User: The target is archease from an unclassified Candidatus Omnitrophota bacterium: MNDRQPYEFFDHTADIGIRAEAPTLGELLVRMAQGLTELLVEQSHIEAIEERAVRLEAPDATSLLLAWLKELLYWFSAEGFLPSRYELTDVGPTSLRGVVRGERFDPQRHQQGREVKAITRHLLRVEERGGRWHGEVIVDI

The starting design is a 65-residue minibinder: QSPWWAEAALNSPLYRRFFMEELGLSEEQIREFLGKFSFRDFYRYAGSLRRAVEEYERRRRAAAQ

The predicted pose of the binder on its target:
Amino acid sequence: MNDRQPYEFFDHTADIGIRAEAPTLGELLVRMAQGLTELLVEQSHIEAIEERAVRLEAPDATSLLLAWLKELLYWFSAEGFLPSRYELTDVGPTSLRGVVRGERFDPQRHQQGREVKAITRHLLRVEERGGRWHGEVIVDI
Amino acid sequence: QSPWWAEAALNSPLYRRFFMEELGLSEEQIREFLGKFSFRDFYRYAGSLRRAVEEYERRRRAAAQ
């Protein structure tokens, strides 16, 4: 038996995956955003009273999903913005445009969920199979 | 000057009462205290704060009987 150290290492990180499918890429992006929002606040009604324009470009649909979720996480981390409505009008594999509506986190009306530290590249993918779009990503909690 | 989440807390009667009555802080002290947190820190502890506020309100209501 080896000597015991005065300390130990333990598993500190719990990751969570978000997975969705949809008939279009635009709807897939919305469903993935809804998953992220549900992690951030639990079972909370989010009023659609503040509007934000969004315009993103990326080399492919997988990179576009990453950019999309990172933008939403940034809006939350920096300004407490929680989306509830999406009007994505120009969505392709390499770009999206539109408007997102929501409100800022209010501790009296919104229940804190999990702190999401980062959107990772782990299991990150977007693909079209059998006429449907599939998306997946691991987020660091 | 003070961050939006500090003003949101001060505009809530329940949170305001908790800070001022249970913790004995002035409005200025509340803004200074909450202003030391980033929003990320404030959010991280929002659930614990909410539970403390709710517990104080329960005790206050019971004492008023």

Where do they meet?

Reply: The site includes the target's helical residues L40 and F76 to E79, nearby G80, a loop from F105 to E115, and K117 on a strand. Every structure and outcome here is a computed prediction, not a laboratory measurement. Edited residues belong to the binder, and the partners they touch belong to the target. Each trial builds on the running best and is compared with it.

User: The first trial makes A9V, L14Q, Y45V and A46L. A9 has no steady contact, L14 grazes Q108, Y45 grazes Q112, and A46 rests on F105. Would this be a step backward?

Reply: No, a predicted step forward, and all four edits carry on. Q14 hydrogen-bonds to Q108 through its backbone, and L46 reaches both F105 and Q112, while neither valine makes steady contact. The larger leucine may fill space beside F105, though no edit is isolated.

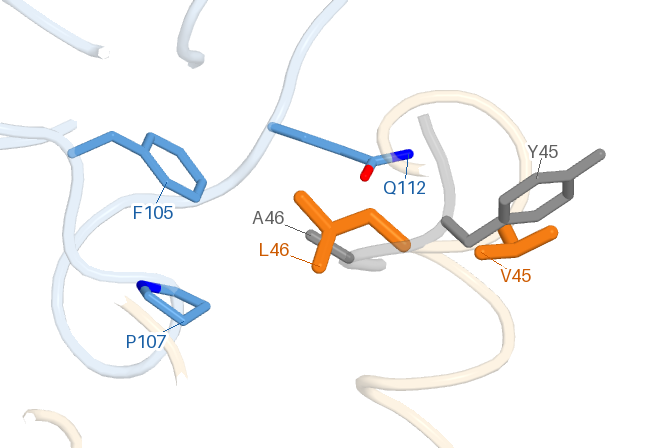
Binder edits A46L and Y45V near F105, P107 and Q112, with old side chains gray, new ones orange and target residues blue. The close-ups each come from a single predicted structure, whose polar contacts are dashed; the text follows the consensus of the predictions, so the two can differ.

User: Next come Q14W, Y15F and F39Q. Q14 bonds to Q108, Y15 lies against P107 and Q108, and F39 against F76 and S77. Is binding gained or reduced?

Reply: Gained, by a large predicted margin, so all three stay. W14 and F15 keep the packing of their predecessors, and Q39 only brushes F76, R114 and E115. Binder Y43 adds a backbone hydrogen bond to Q112, but the contacts hardly explain so large a gain.

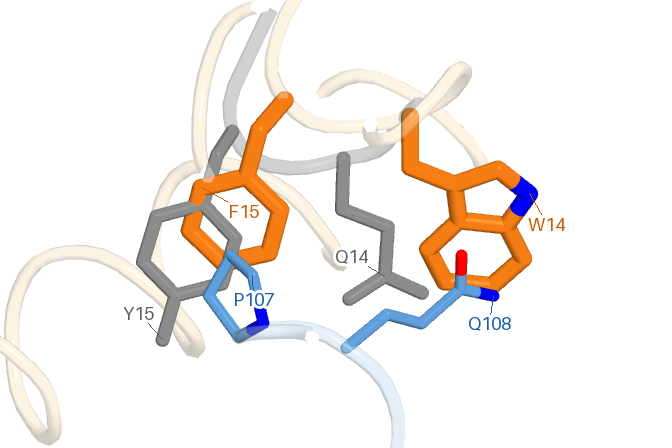
Y15F and Q14W beside target P107 and Q108.

User: In helix 1, W4 bonds to the F76 backbone and covers F76 to G80 plus F105. In helix 4, Q39 makes only light contact, and L46 meets F105, P107 and Q112. Do W4R, Q39L and L46Y improve binding, or are they a liability?

Reply: They're a serious predicted liability, with no reliable placement on the target. Arginine may be a poor substitute for tryptophan's broad ring, or tyrosine may crowd position 46.

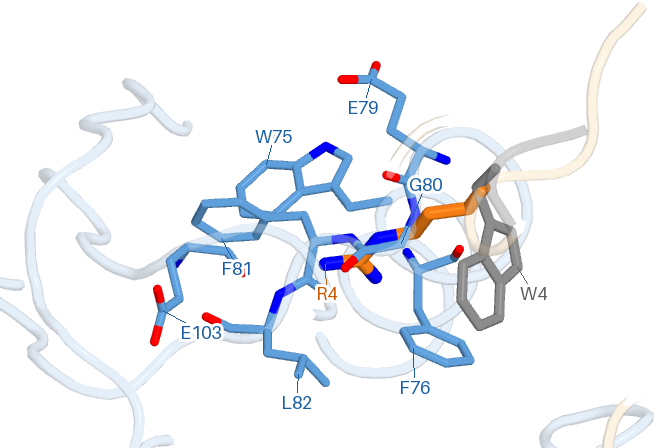
W4R laid onto the earlier pose, near target W75, F76, E79 and G80.

User: W14 touches Q108, and G47 skims Q112. Y43 bonds to the target's L40 backbone and to Q112, and lies along Q112 to R114. Could W14F, Y43F and G47A give a tighter hold?

Reply: No, the predicted hold stays similar, so the running best stands. F14 and A47 keep the same partners. F43 lacks the hydroxyl that reaches target L40 but meets F76 and F105, which may compensate.

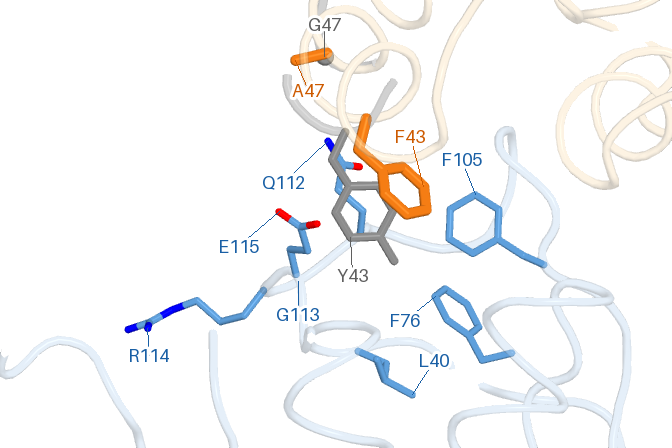
Y43F and G47A among target L40, F76, F105 and Q112.

User: V9, in helix 1, only brushes P107. Would V9R be a step backward?

Reply: Yes, predicted binding worsens sharply, and no convincing complex forms. A long, charged side chain probably fits badly near P107 or disturbs the binder's own packing. Even a lightly touching position can be restrictive.

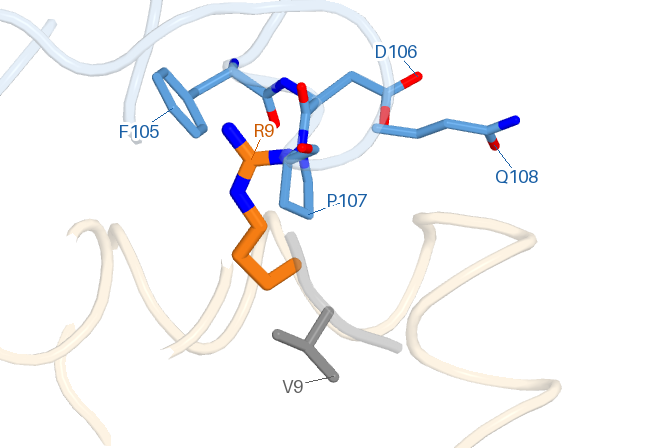
V9R laid onto the earlier pose, near target F105 to Q108.

User: W4 covers the F76 patch, F15 sits on P107 and Q108, and R50 bonds to Q112 and the backbones of P107 and H110. Is binding gained or reduced with W4F, F15Q and R50T?

Reply: Greatly reduced, in the prediction. F4 loses the bond to F76, Q15 trades packing on Q108 for a hydrogen bond, and T50 keeps only the P107 bond. Each smaller side chain gives something up, so the cost may be shared.

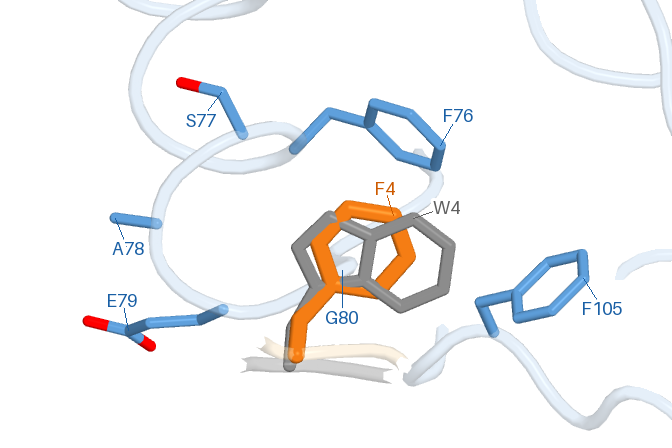
W4F against target F76 to G80 and F105.

User: W14, in helix 2, leans on Q108. Does W14Q improve binding, or is it a liability?

Reply: It improves predicted binding and joins the running best. Q14 still leans on Q108, so the contacts don't explain the gain. Glutamine may simply suit this polar neighbor, and the second trial probably succeeds despite its tryptophan.

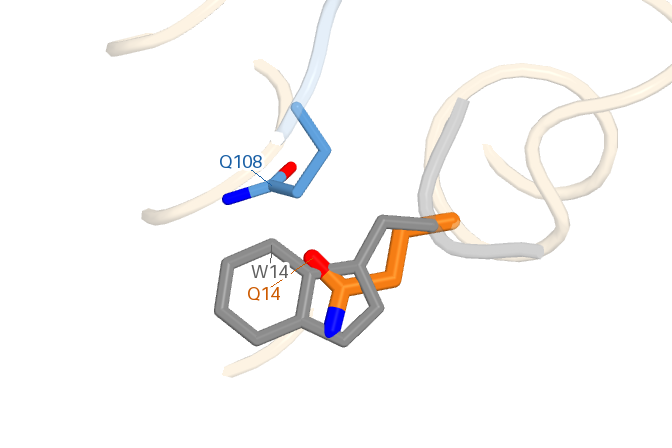
W14Q beside target Q108.

User: V9 grazes P107, F15 covers P107 and Q108, and L46 spans F105, P107 and Q112. Could V9A, F15Y and L46A tighten the hold?

Reply: No, the modelled hold is far looser. A9 and Y15 keep their partners, but A46 reaches only Q112, and binder Y43 loses both hydrogen bonds. A gap left by the leucine is a plausible cause.

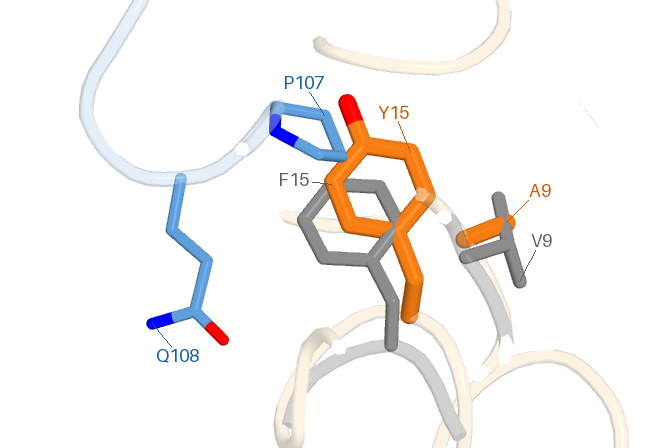
F15Y and V9A near target P107 and Q108.

User: Helix 4 now takes F42L, Y43Q and L46P. F42 brushes F105 and P107, Y43 bonds to target L40 and Q112, and L46 contacts F105, P107 and Q112. Would that set the binder back?

Reply: Yes, predicted binding falls steeply, leaving no trustworthy pose. Proline tends to break helices, and two aromatic rings disappear from the same face, so several causes are possible.

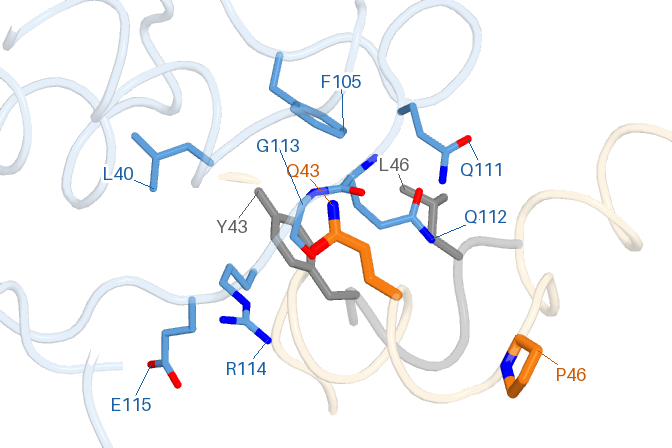
Y43Q and L46P laid onto the earlier pose, near target L40, F105 and Q112.

User: F15 rests on P107 and Q108, Y43 links target L40 with Q112 to R114, and L46 reaches F105, P107 and Q112. Is binding gained or reduced with F15Y, Y43F and L46M?

Reply: Reduced, according to the prediction. Y15 keeps its packing, F43 meets F76 and Q112 without hydrogen bonds, and M46 loses F105. Y43F appears in an earlier neutral trial, which casts some suspicion on the methionine.

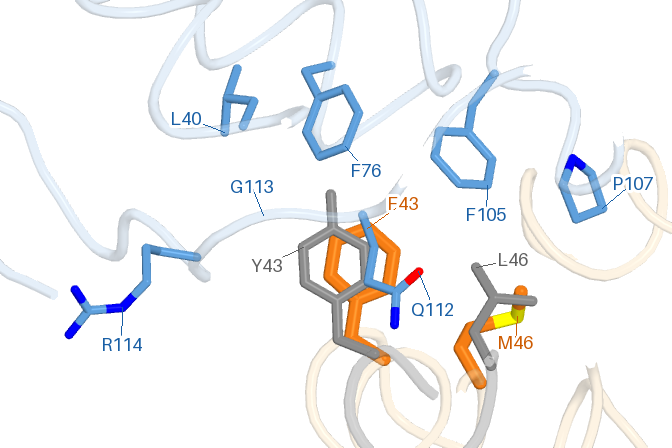
Y43F and L46M near target L40, F76, F105 and Q112.

User: With F15 lying on P107 and Q108, does F15Y alone help, or is it a liability?

Reply: Neither; it's predicted to be neutral, and F15 stays. Y15 keeps both contacts and adds a bond to the P107 backbone, without evident benefit. The ring seems to be what matters, so the two losses that include F15Y probably involve their other edits.

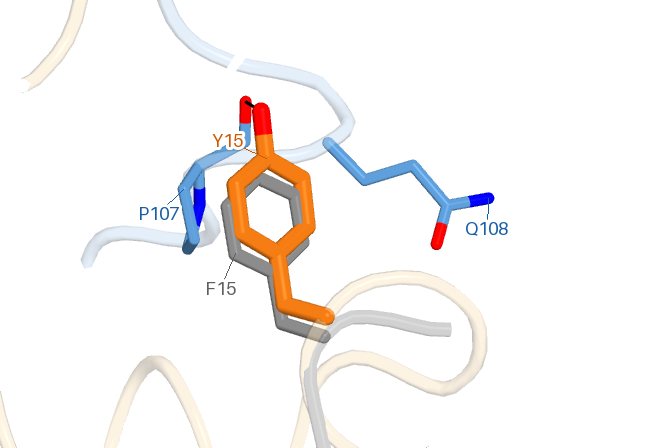
F15Y against target P107 and Q108.

User: Q14 touches Q108, F15 covers P107 and Q108, F42 skims F105 and P107, and E54 skims Q108. Could Q14I, F15L, F42M and E54L give a tighter hold?

Reply: No, a much looser one is expected, and the binder finds no dependable position. Two rings and two polar side chains all become nonaromatic and greasy, which may suit this partly polar loop poorly.

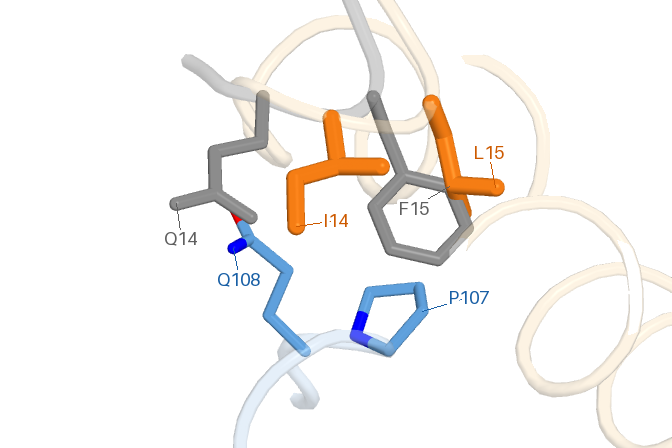
F15L and Q14I by target P107 and Q108.

User: W4 spreads over F76, S77, E79, G80 and F105, A8 grazes F105 and P107, and F15 meets P107 and Q108. Would W4L, A8L and F15V be a step backward?

Reply: Yes, a long step back, with no credible complex predicted. Leucine and valine probably cannot cover what the flat rings do, and L8 may crowd the loop.

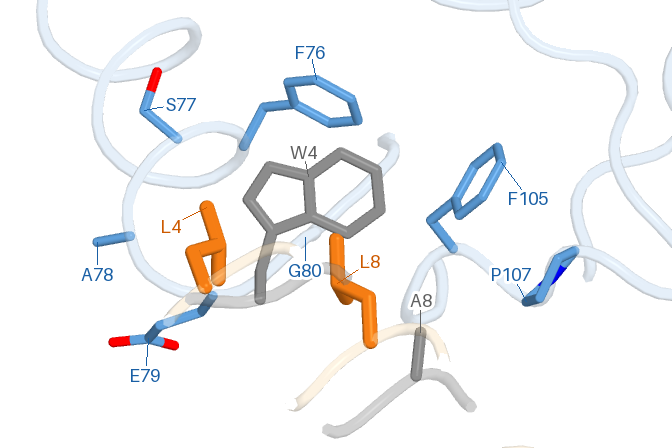
W4L and A8L near target F76, G80, F105 and P107.

User: R50, in helix 4, bonds to Q112 and the backbones of P107 and H110. Is binding gained or reduced with R50H?

Reply: Predicted binding is reduced. H50 loses those bonds and merely brushes P107 and Q108. Arginine's reach and multiple hydrogen-bond donors likely let it tie the loop together as shorter side chains cannot.

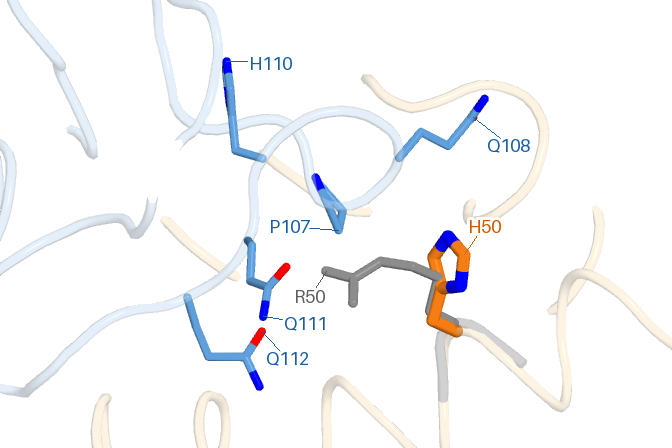
R50H facing target P107, Q108, H110, Q111 and Q112.

User: L46 fits against F105, P107 and Q112. Does L46M alone improve binding, or is it a liability?

Reply: It's a predicted liability. M46 keeps P107 and Q112 but loses F105, as A46 does in its earlier trial. Leucine's branched shape seems to fit that ring better, and this edit could account for the loss alongside F15Y and Y43F.

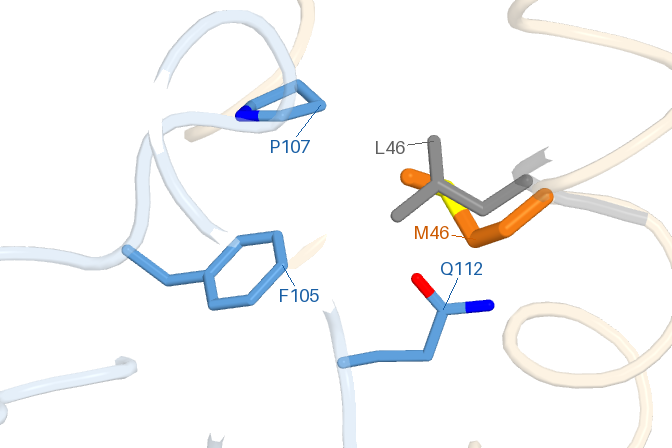
L46M beside target F105, P107 and Q112.

User: F15 packs against P107 and Q108. Could F15T strengthen the hold?

Reply: No, the computed hold is looser. T15 still touches P107 and hydrogen-bonds to Q108, but no longer packs against the latter. With tyrosine neutral here, aromatic surface appears more valuable than an added polar bond.

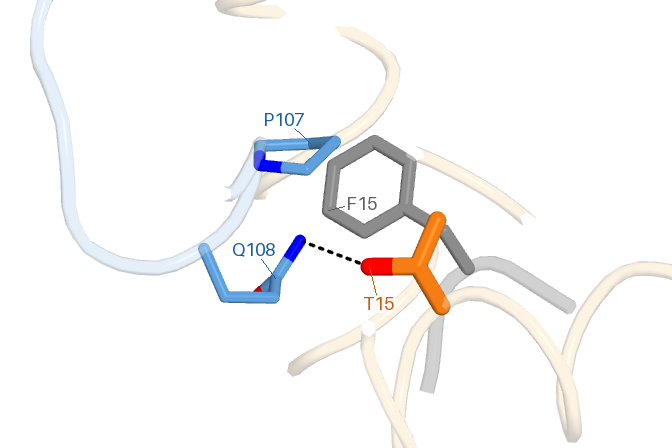
F15T next to target P107 and Q108.

User: S12, in a binder loop, bonds to D106 and touches P107. Q39 touches E115, and V45 has no steady partner. Would S12A, Q39L and V45Y be a step backward?

Reply: No, a predicted step forward, and all three enter the running best. A12 gives up the D106 bond but packs against P107 and Q108, L39 meets F76, and Y45 makes no steady contact. Better nonpolar packing may explain it, though the credit cannot be divided.

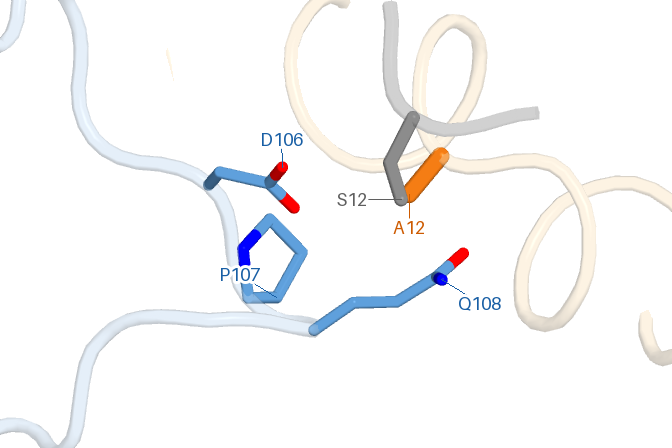
S12A near target D106, P107 and Q108.

User: W4 bonds to the F76 and S77 backbones, A12 meets P107 and Q108, F42 meets F105, and Y43 bonds to target L40. Is binding gained or reduced with W4M, A12T, F42V and Y43F?

Reply: Heavily reduced in the prediction, with no reliable pose. Losing the rings at 4 and 42 could strip cover from F105, but four simultaneous edits leave the cause open.

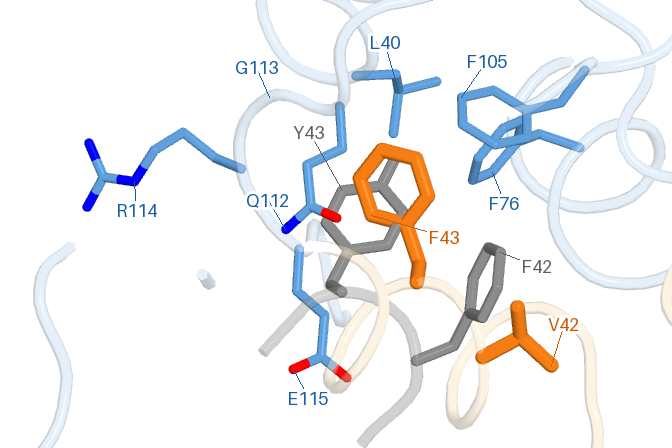
Y43F and F42V near target L40, F76, F105 and Q112.

User: Q14 bonds to Q108, and L46 touches F105 and Q112. Binder R40 forms a salt bridge with E115 but sits near the like-charged K117. Do Q14R, R40N and L46K improve binding, or are they a liability?

Reply: They're a major predicted liability, and no convincing arrangement emerges. Asparagine cannot form the salt bridge, and lysine would put a charge against F105. Either could outweigh any relief near K117.

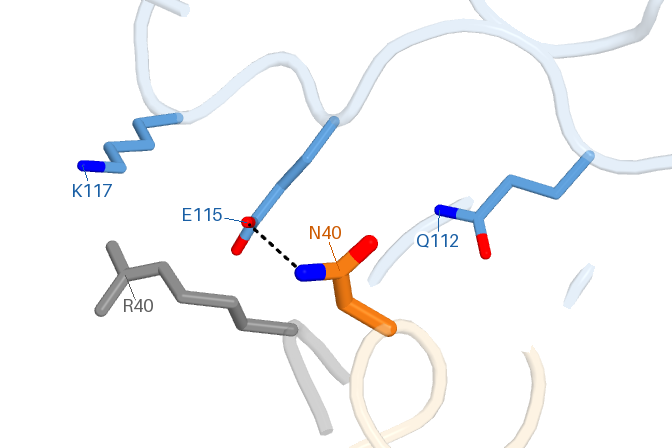
R40N near target Q112, E115 and K117.

User: Which design is best overall, and what does this target want?

Reply: The best comes from the trial with S12A, Q39L and V45Y: QSPWWAEAVLNAPQFRRFFMEELGLSEEQIREFLGKFSLRDFYRYLGSLRRAVEEYERRRRAAAQ

Its net edits are A9V, S12A, L14Q, Y15F, F39L and A46L. It is predicted to bind far better than the start, with a confidently modelled interface.

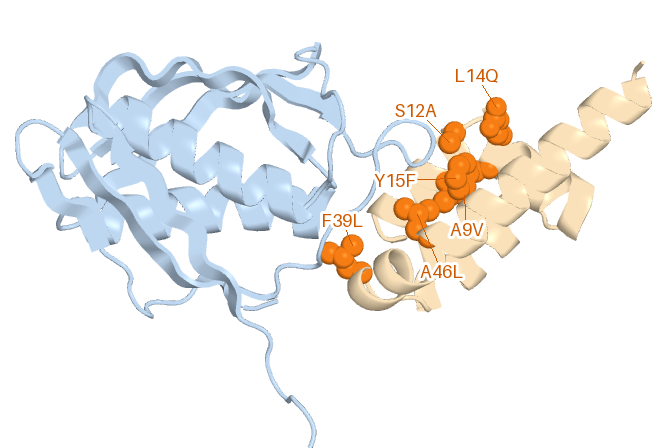
The final complex, with the target pale blue, the binder pale orange and side chains that differ from the start as orange spheres.

The predictions favor an aromatic ring at binder position 15 over P107 and Q108, leucine at 46 against F105, and arginine at 50 bonding to the loop backbone. Glutamine is preferred to tryptophan at 14. Single edits support each of these.

Grouped edits give less certain support to W4 across F76 to G80, F42 on F105, an aromatic residue at 43 by Q112, and R40 paired with E115. They also favor a small A12 by P107 together with L39 on F76.

The predictions argue against arginine at 9, trading the ring at 15 for a small polar group, and shortening R50. Replacing W4 or L46 also looks risky, since every trial that does so fares worse.